Substitutions in a Minibinder Against Hsp33

The target is the redox-regulated molecular chaperone Hsp33 from Betaproteobacteria.

Target sequence: MQERNRFKLVENTLQRFLFEHSNIRGEIVSLDSSWKSVLARRNYPPSVRKLLGEITAATALLSATIKLDGTLSIQFKGQSALLLLLAETSGKSSFRSTAKWRDNKELAEPNVNLLAQGTLAVTITPKKSGQAYQGLVNVDSDSIQKSLEEYMQQSEQLTTRLWLASNDQKATGILLQKLPMEHRDVSDDWHRITTLASTVTNEELLTLDFETILKRLFHEETIRVFEENPVIFSCSCSENRTEGMLQSLGESEVRAILSEEGNVNITCEFCGKNYIYSSSGIDRIFSNESRESTRKTHGFIN

Starting minibinder: MITLEDILDIKDEEEIRKAIEKFAEKHGWTLINFDGFLTLFDTEVGFFVTIEFDDDDGKIKVTYYLPNGSRIEKEYKLK

In silico complex, binder last:
């Protein structure tokens, strides 16, 4: 009879853990069906998919370290075939991600650094205060995780390490972070524990469950593991927000899009719901703006 | 009501940048400034726009990235 542990494969979850004798916390994330939902929306070239999966897993991990209720957004602006990467979380357990690229042979070149001379932007937007905080980092390596580790050290003063992997089935990763604690002499623990974590392979991250990974990396450490938290696509998009966005762009801009595309097609990045506006729909939207403008005068008697 | 189209028709680059910041805040759109290259999007819909100021030509290059992977490019005059 097979044990049930092998079927406790984590799906779309994040699990936090703590080293009991060290001022170090950890997180491990696996995005399975949620990651496949991202991939179903576009045919990503493999090199773009890899980087998008890495930034997506990293965004989920970093978002869980934030105590504020709000949005964490990480964007990469490229200078080559990879134009843009976007990963964003909202609240505790929802995310979106997407990429933009120019189809050319750089995408298939094995030694081309698609991140070269690019910029990462990290944005934290609290829901209640409305003031966004942004930090930018120039990318001078071929590594999303190294760039984000540098950002965390320099801009947040939080010593952080990341290990990220992705394929067409999963986006996964591990985060370790030094806690800002009393000045105890535990600096050797960080080096030891990150050295152990660095033995993890992409194959292990992509194929093993959390318990198996943590045992293989840290079997001599005492770890407290917390409840798993779901990481899913969730959405509260609405027709009112979509129409308001179109009105805000301006009628001339929206009609230029309509003329080029035949329809104005807006897809929610979180849930994939399509809002399709034909010429008559656009006529209505901008007639509604006019009517909303005159509602205060509906009592006209003159 | 001030629209993005109205903002992009302003003559002064610095006023355009300030107006875009206020516009994004007012409408709940996310704005990221990559040292003068702007990205602007609504987190509830798949709308994404990039805005690049071309000082050499006195132009603003705007790219609308549609969810289906298409893009539409437009130019506006500074000044």
């Amino acid at each position: 009879m097979q044990e049930r542990n092998r079927f406790k494969l984590v799906e779309n979850t994040l699990q936090r853990f703590l080293f009991e004798h060290s001022n170090i916390r950890g997180e491990i994330v696996s995005l399975d069906s949620s990651w496949k939902s991202v991939l179903a929306r576009r045919n990503y070239p493999p090199s773009v998919r890899k980087l998008l999966g890495e930034i997506t897993a990293a965004t989920a991990l970093l978002s869980a370290t934030i105590k504020l209720d709000g949005t964490l957004s990480i964007q990469f602006k490229g200078q080559s075939a990879l134009l843009l990467l976007l990963a964003e979380t909202s609240g505790k357990s929802s995310f979106r991600s997407t990429a933009k690229w120019r189809d050319n042979k750089e995408l298939a070149e094995p030694n081309v650094n698609l991140l070269a001379q690019g910029t990462l932007a990290v944005t934290i937007t609290p829901k209640k205060s409305g003031q966004a905080y942004q930090g930018l980092v120039n990318v001078d390596s071929d590594s999303i995780q190294k760039s984000l580790e540098e950002y965390m050290q320099q801009s947040e003063q939080l010593t952080t390490r990341l290990w990220l992997a992705s394929n067409d089935q999963k986006a996964t990763g591990i985060l370790l972070q030094k806690l800002p604690m009393e000045h105890r002499d535990v600096s050797d623990d960080w080096h030891r524990i990150t050295t152990l974590a660095s033995t993890v392979t992409n194959e292990e991250l992509l194929t093993l469950d959390f318990e198996t990974i943590l045992k293989r990396l840290f079997h001599e450490e005492t770890i407290r593991v917390f409840e798993e938290n779901p990481v899913i696509f969730s959405c509260s998009c609405s027709e009112n927000r979509t129409e308001g966005m179109l009105q805000s762009l301006g009628e001339s801009e929206v009609r230029a899009i309509l003329s080029e595309e035949g329809n104005v097609n807006i897809t929610c990045e979180f849930c994939g719901k399509n809002y399709i506006y034909s010429s008559s729909g656009i006529d209505r939207i901008f007639s509604n703006e006019s009517r909303e403008s005159t509602r205060k005068t509906h009592g006209f008697i003159n | 009501m001030i629209t993005l189209e109205d903002i992009l028709d302003i003559k002064d680059e610095e006023e355009i940048r300030k107006a875009i910041e206020k516009f994004a805040e007012k409408h709940g759109w996310t704005l990221i400034n990559f040292d003068g290259f702007l990205t602007l999007f609504d987190t509830e819909v798949g709308f994404f726009v990039t805005i690049e100021f071309d000082d050499d030509d006195g132009k603003i290059k705007v790219t609308y990235y549609l969810p289906n992977g298409s893009r539409i490019e437009k130019e506006y005059k500074l000044k």

All structures and outcomes below come from a predictive model rather than measurement, and real binding may differ.

1. The first mutant carries H27W+L66Y, and the modelled interface improves over the starting design. In the binder's second helix, H27 hydrogen-bonds to target S248, whereas the broader W27 ring lies against Q247 and S248. On the fourth strand, Y66 keeps the leucine's contact with target I257, gives up E261 and adds a hydrogen bond to E253. The pose also shifts, so neither substitution can be credited alone. This mutant becomes the baseline.

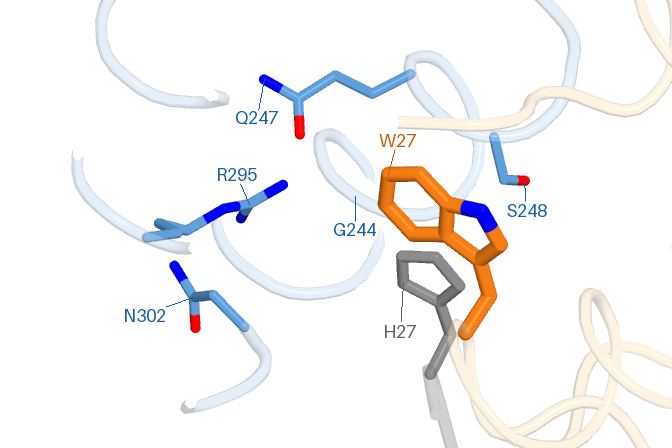
H27W near target G244, Q247 and S248, with the old side chain gray, the new one orange and target residues blue. The close-ups each come from a single predicted structure, whose polar contacts are dashed; the description keeps to bonds found in a majority of the models.

2. With E5R+T43S, the modelled interface is essentially unchanged. E5, in the binder's first helix, hydrogen-bonds to the backbone of target E251, S252 and E253, and its own backbone pairs with that of L249. R5 retains only the L249 bond. In a binder loop, S43 preserves the threonine's backbone bond to target R96. A new bond from binder R71 to the backbone of target W101 may offset the losses. The baseline stays.

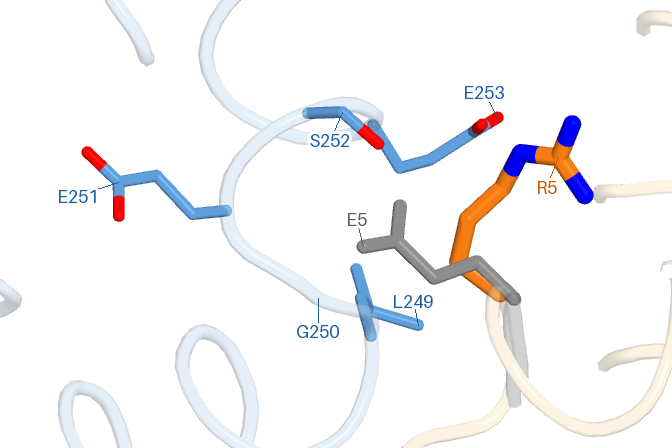
E5R beside target residues L249 to E253.

3. E5Y makes the modelled interface deteriorate and is dropped. Y5 keeps the backbone bond to target L249 and rests against S252 and E253, but loses the glutamate's other hydrogen bonds. The arginine mutant lost these without a net penalty, so the rigid, bulky ring may itself be a poor fit at this polar site.

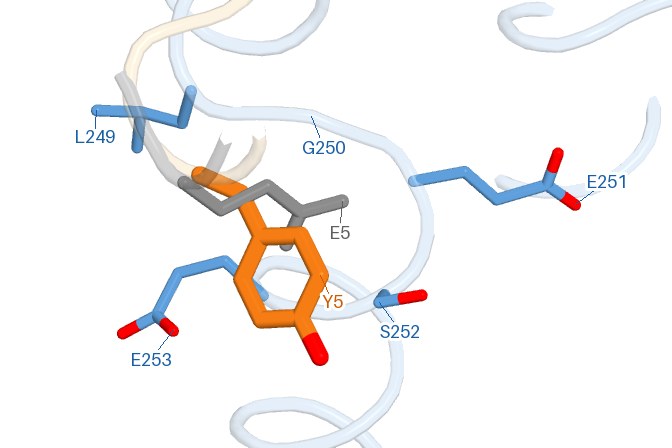
E5Y with target L249, G250, E251, S252 and E253.

4. E5Q+T43P leaves the modelled interface much as it was. Glutamine resembles glutamate in shape and still hydrogen-bonds to the backbone of target S252 and E253, suggesting that a negative charge is dispensable. P43 keeps the backbone bond to target R96, consistent with a contact that needs no particular side chain. Neither substitution is retained.

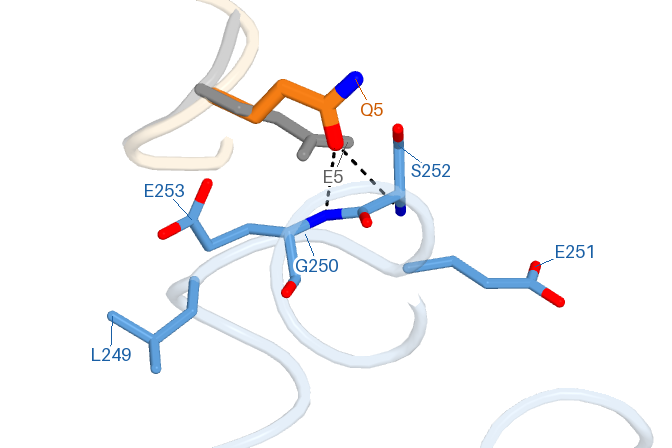
E5Q alongside the target segment from L249 to E253.

5. The modelled interface improves with E44N. In the binder loop after the second strand, E44 forms a salt bridge with target R241. The shorter, neutral N44 gives this up but still lies against R241, touches C237, and hydrogen-bonds to T242 and the backbone of S238. A compact amide that can both donate and accept hydrogen bonds appears to suit this site better than a longer acid. E44N joins the baseline.

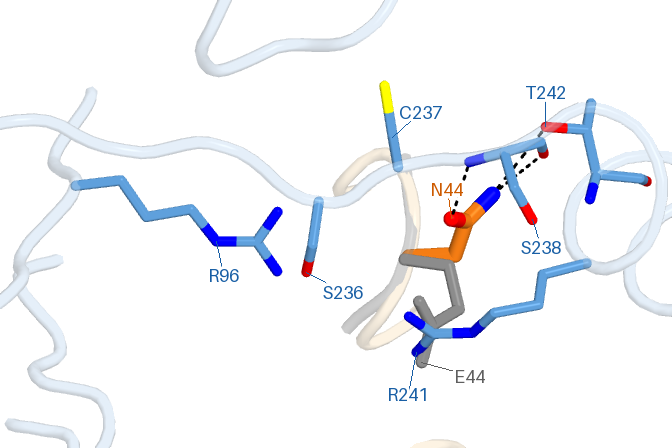
E44N among target R96, C237, S238, R241 and T242.

6. Under T3F+P67I, the modelled interface deteriorates sharply. In the baseline, T3 sits just before the binder's first helix against target S248 and G250, while P67, in the loop after the fourth strand, touches target T267. The mutant cannot be placed reliably on the target, so its contacts are unknown. Crowding by phenylalanine or loss of proline's rigidity could be responsible. Both substitutions are discarded.

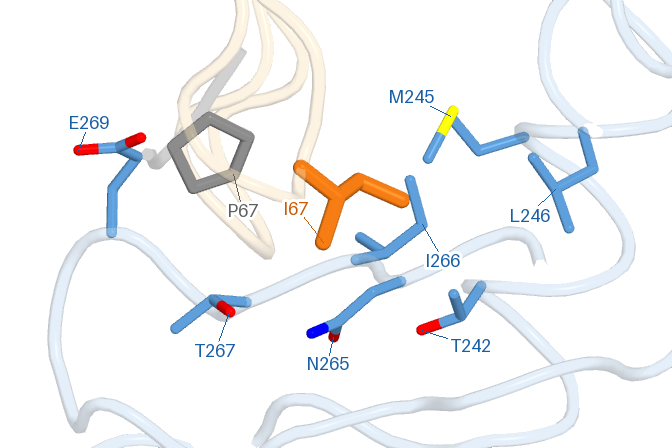
P67I, with the mutant superimposed on the baseline pose, near target I266, T267 and E269.

7. T3I alone causes a large deterioration of the modelled interface and is not kept. Again the prediction yields no dependable arrangement of the two proteins. Threonine and isoleucine both branch at the beta carbon, but isoleucine is larger and has no hydroxyl. The spot beside target S248 and G250 may therefore need a small polar residue, which could also cap the binder's helix.

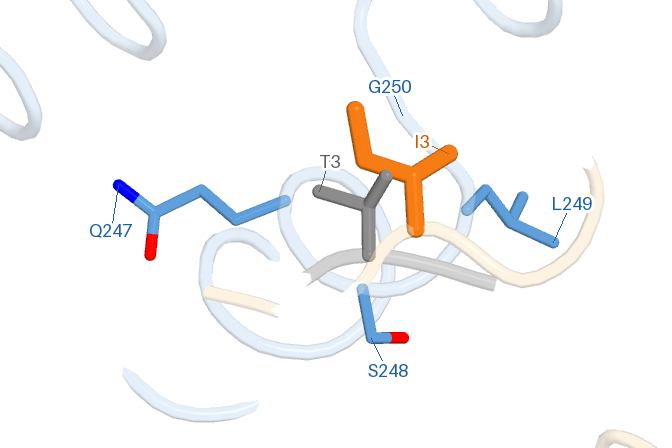
T3I next to target Q247, S248, L249 and G250.

8. F47L improves the modelled interface. From the binder's third strand, F47 contacts target M245 and I266, whereas L47 contacts M245 and L249. The patch remains covered by a hydrophobic group, and the smaller, more flexible leucine plausibly fits the target helix more closely. Binder P67 also gains contact with target E269. The baseline now includes F47L.

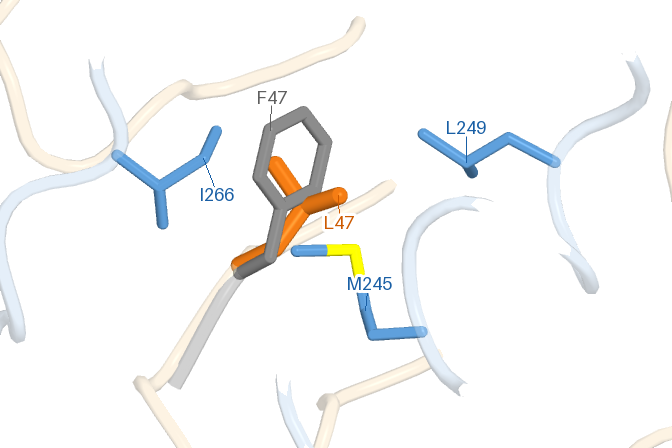
F47L with target M245, L249 and I266.

9. T3I returns on the updated baseline, and the modelled interface deteriorates severely. I3 only grazes target S248 and L249, in place of the threonine's contacts with S248 and G250. Nearby, binder E5 loses its bond to the backbone of target E251, and binder W29 loses its contacts with target M245 and S248. The substitution seems to unsettle this whole edge of the interface, and T3 stays.

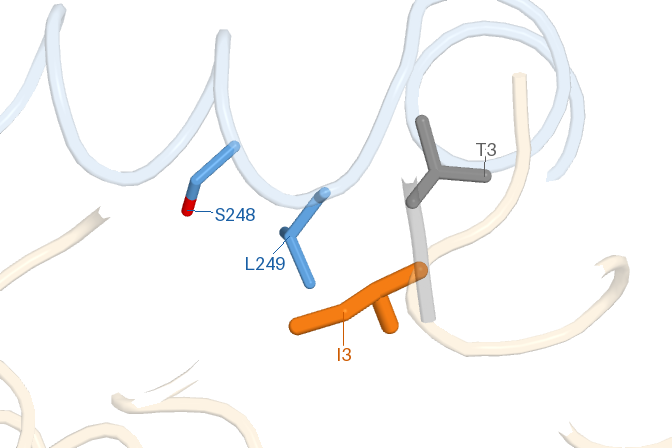
T3I near target S248 and L249, with the previous binder superimposed on the new pose.

10. For D42T, the modelled interface deteriorates greatly. D42, at the end of the binder's second strand, rests against target M245, which T42 scarcely reaches. The adjoining binder loop also loses hydrogen bonds, from T43 to target R241 and from N44 to the backbone of target S238. Aspartate may hold this loop in a shape that the branched threonine does not support. D42 is retained.

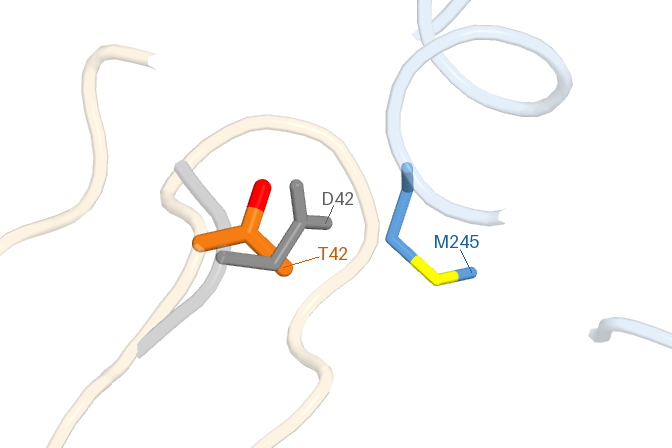
D42T beside target M245.

11. I32L+N44W brings a steep deterioration of the modelled interface. On the binder's first strand, I32 touches target Q75, A121 and Q134, but L32 reaches only Q75. W44 lies against target R241 without the asparagine's hydrogen bonds to R96, S238 and T242, perhaps because the ring is too large for the site. Both positions lose contacts, so the cost cannot be assigned to either. The baseline stands.

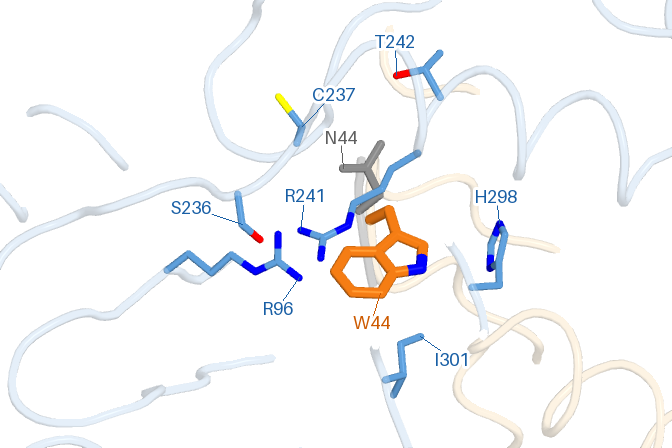
N44W among target R96, S236, C237, R241 and T242.

12. N44E restores the original glutamate, and the modelled interface deteriorates markedly. The salt bridge to target R241 returns, but the hydrogen bonds to R96, S238 and T242 disappear, as does the backbone bond from binder T43 to R241. This reversal supports the inference that a well-placed amide is worth more here than a charge pair. N44 remains.

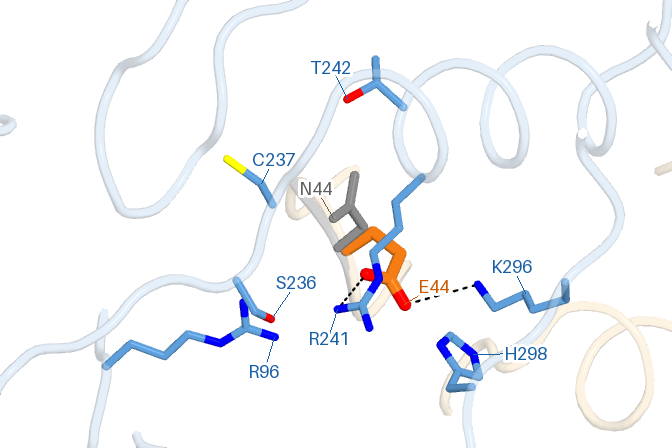
N44E with target R96, S236, C237, R241 and T242.

13. F41M makes no appreciable difference to the modelled interface. On the binder's second strand, F41 contacts target L86 and F270, while M41 keeps only L86. Hydrophobic cover of L86 seems sufficient, with little need for an aromatic partner for F270. The baseline keeps phenylalanine.

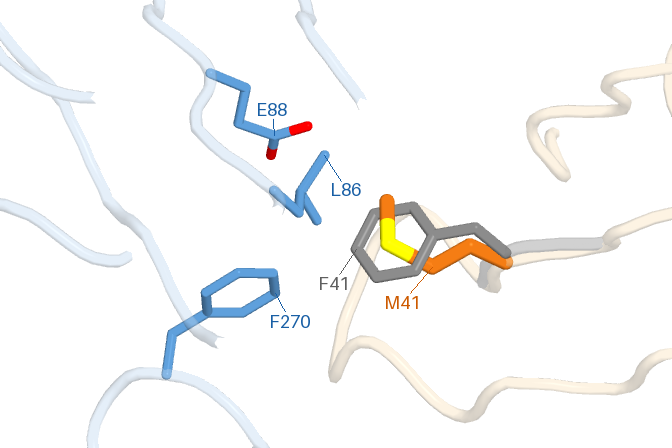
F41M near target L86, E88 and F270.

14. With N33R, the modelled interface deteriorates. Both asparagine and arginine, on the binder's first strand, merely brush target Q134 and L136, so direct contacts do not explain the result. The effect may be indirect, since binder W29 loses contact with target M245 and binder F34 with target A121. The substitution is set aside.

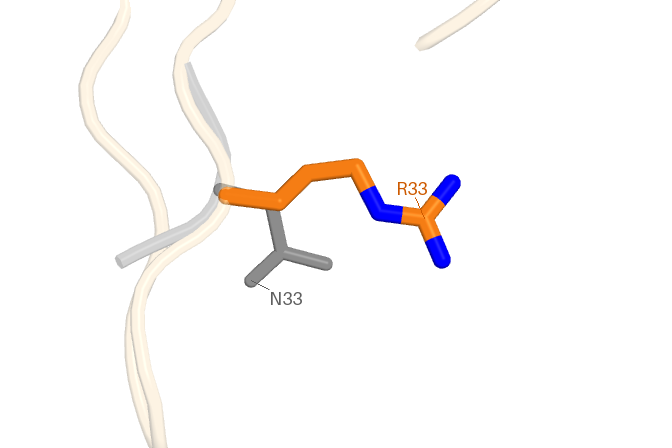
N33R, with no target residue close enough to be drawn.

15. The modelled interface deteriorates substantially with Y66T+K74R. Y66 lies against target I257, whereas the smaller T66 touches and hydrogen-bonds to E261. On the binder's fifth strand, R74 keeps the lysine's salt bridge to target E253 and adds contact with A256. Farther away, binder L47 loses target L249, and binder T43 and N44 lose backbone bonds. Removing the ring may alter how the binder sits, but the two substitutions are not tested separately. Neither is kept.

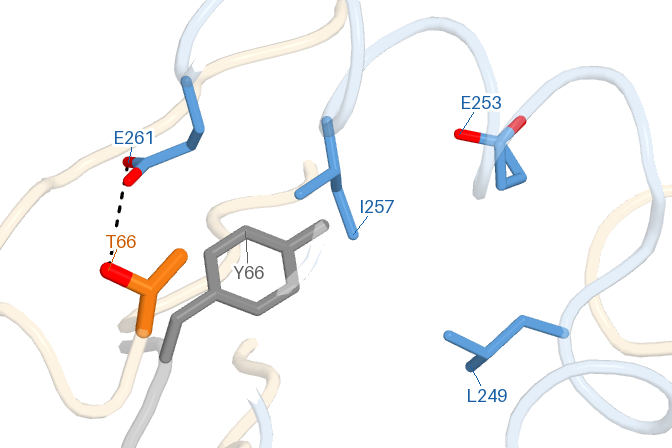
Y66T with target L249, E253, I257 and E261.

16. T30L+I32M, both on the binder's first strand, improves the modelled interface. T30 has no consistent contact with the target, but L30 reaches Q75 and T123. M32 keeps the isoleucine's contacts with target Q75 and A121 and exchanges Q134 for K77 and T119. Longer nonpolar side chains probably cover more of the target's sheet, including the carbon portions of its polar residues, although their separate contributions are unknown. Both enter the baseline.

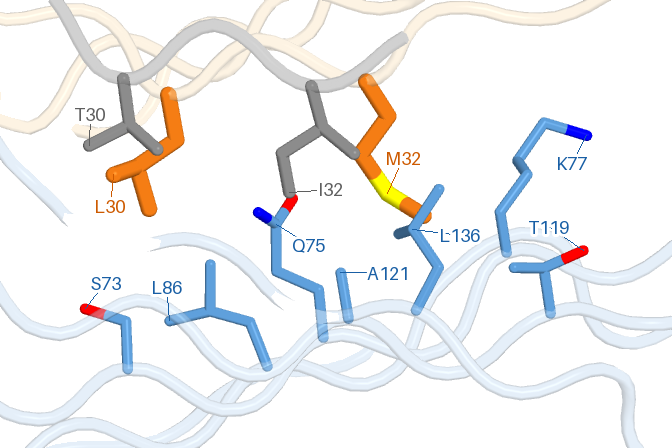
T30L and I32M facing target S73, Q75, K77, T119 and A121.

This last mutant is the best design overall, carrying H27W+T30L+I32M+E44N+F47L+L66Y. Its modelled interface is greatly improved over the start and is predicted with confidence.

Final sequence: MITLEDILDIKDEEEIRKAIEKFAEKWGWLLMNFDGFLTLFDTNVGLFVTIEFDDDDGKIKVTYYYPNGSRIEKEYKLK

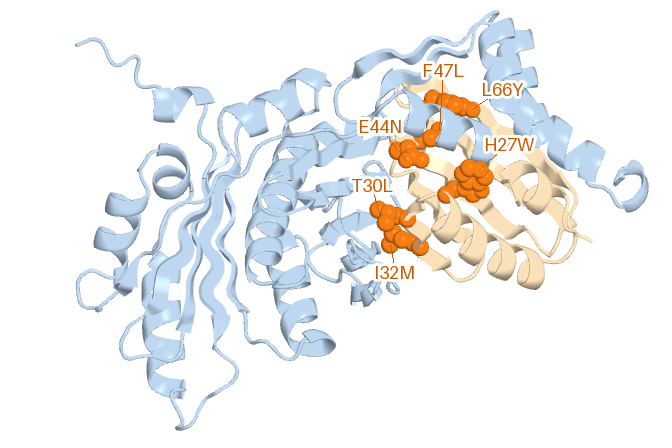
The final complex, with the target pale blue, the binder pale orange and side chains that differ from the start as orange spheres.

Along the target helices from R241 to E253, the predictions favor nonpolar cover bordered by hydrogen bonds. Leucine at binder position 47 suits target M245 and L249. Tryptophan at binder 27, introduced together with tyrosine at 66, lies over target G244, Q247 and S248. Binder L4 and E5 bond through their backbones to target S248 and L249. Position 3 does best as threonine among the residues tried, and position 5 appears to accept flexible polar side chains.

Near target R241, the predictions favor aspartate at binder 42 and asparagine at 44, although in the final pose N44 hydrogen-bonds only to R241. Position 43 contributes through its backbone and seems tolerant. On the target's sheet, leucine and methionine at binder 30 and 32 are favored as a pair over Q75, K77, T119, A121 and T123, while either phenylalanine or methionine at binder 41 serves target L86. Binder K74 supplies a positive partner for target E253.

The predictions argue against larger hydrophobic residues at binder position 3, tyrosine at 5, arginine at 33, threonine at 42 and glutamate at 44. The combinations I32L+N44W and Y66T+K74R are also disfavored.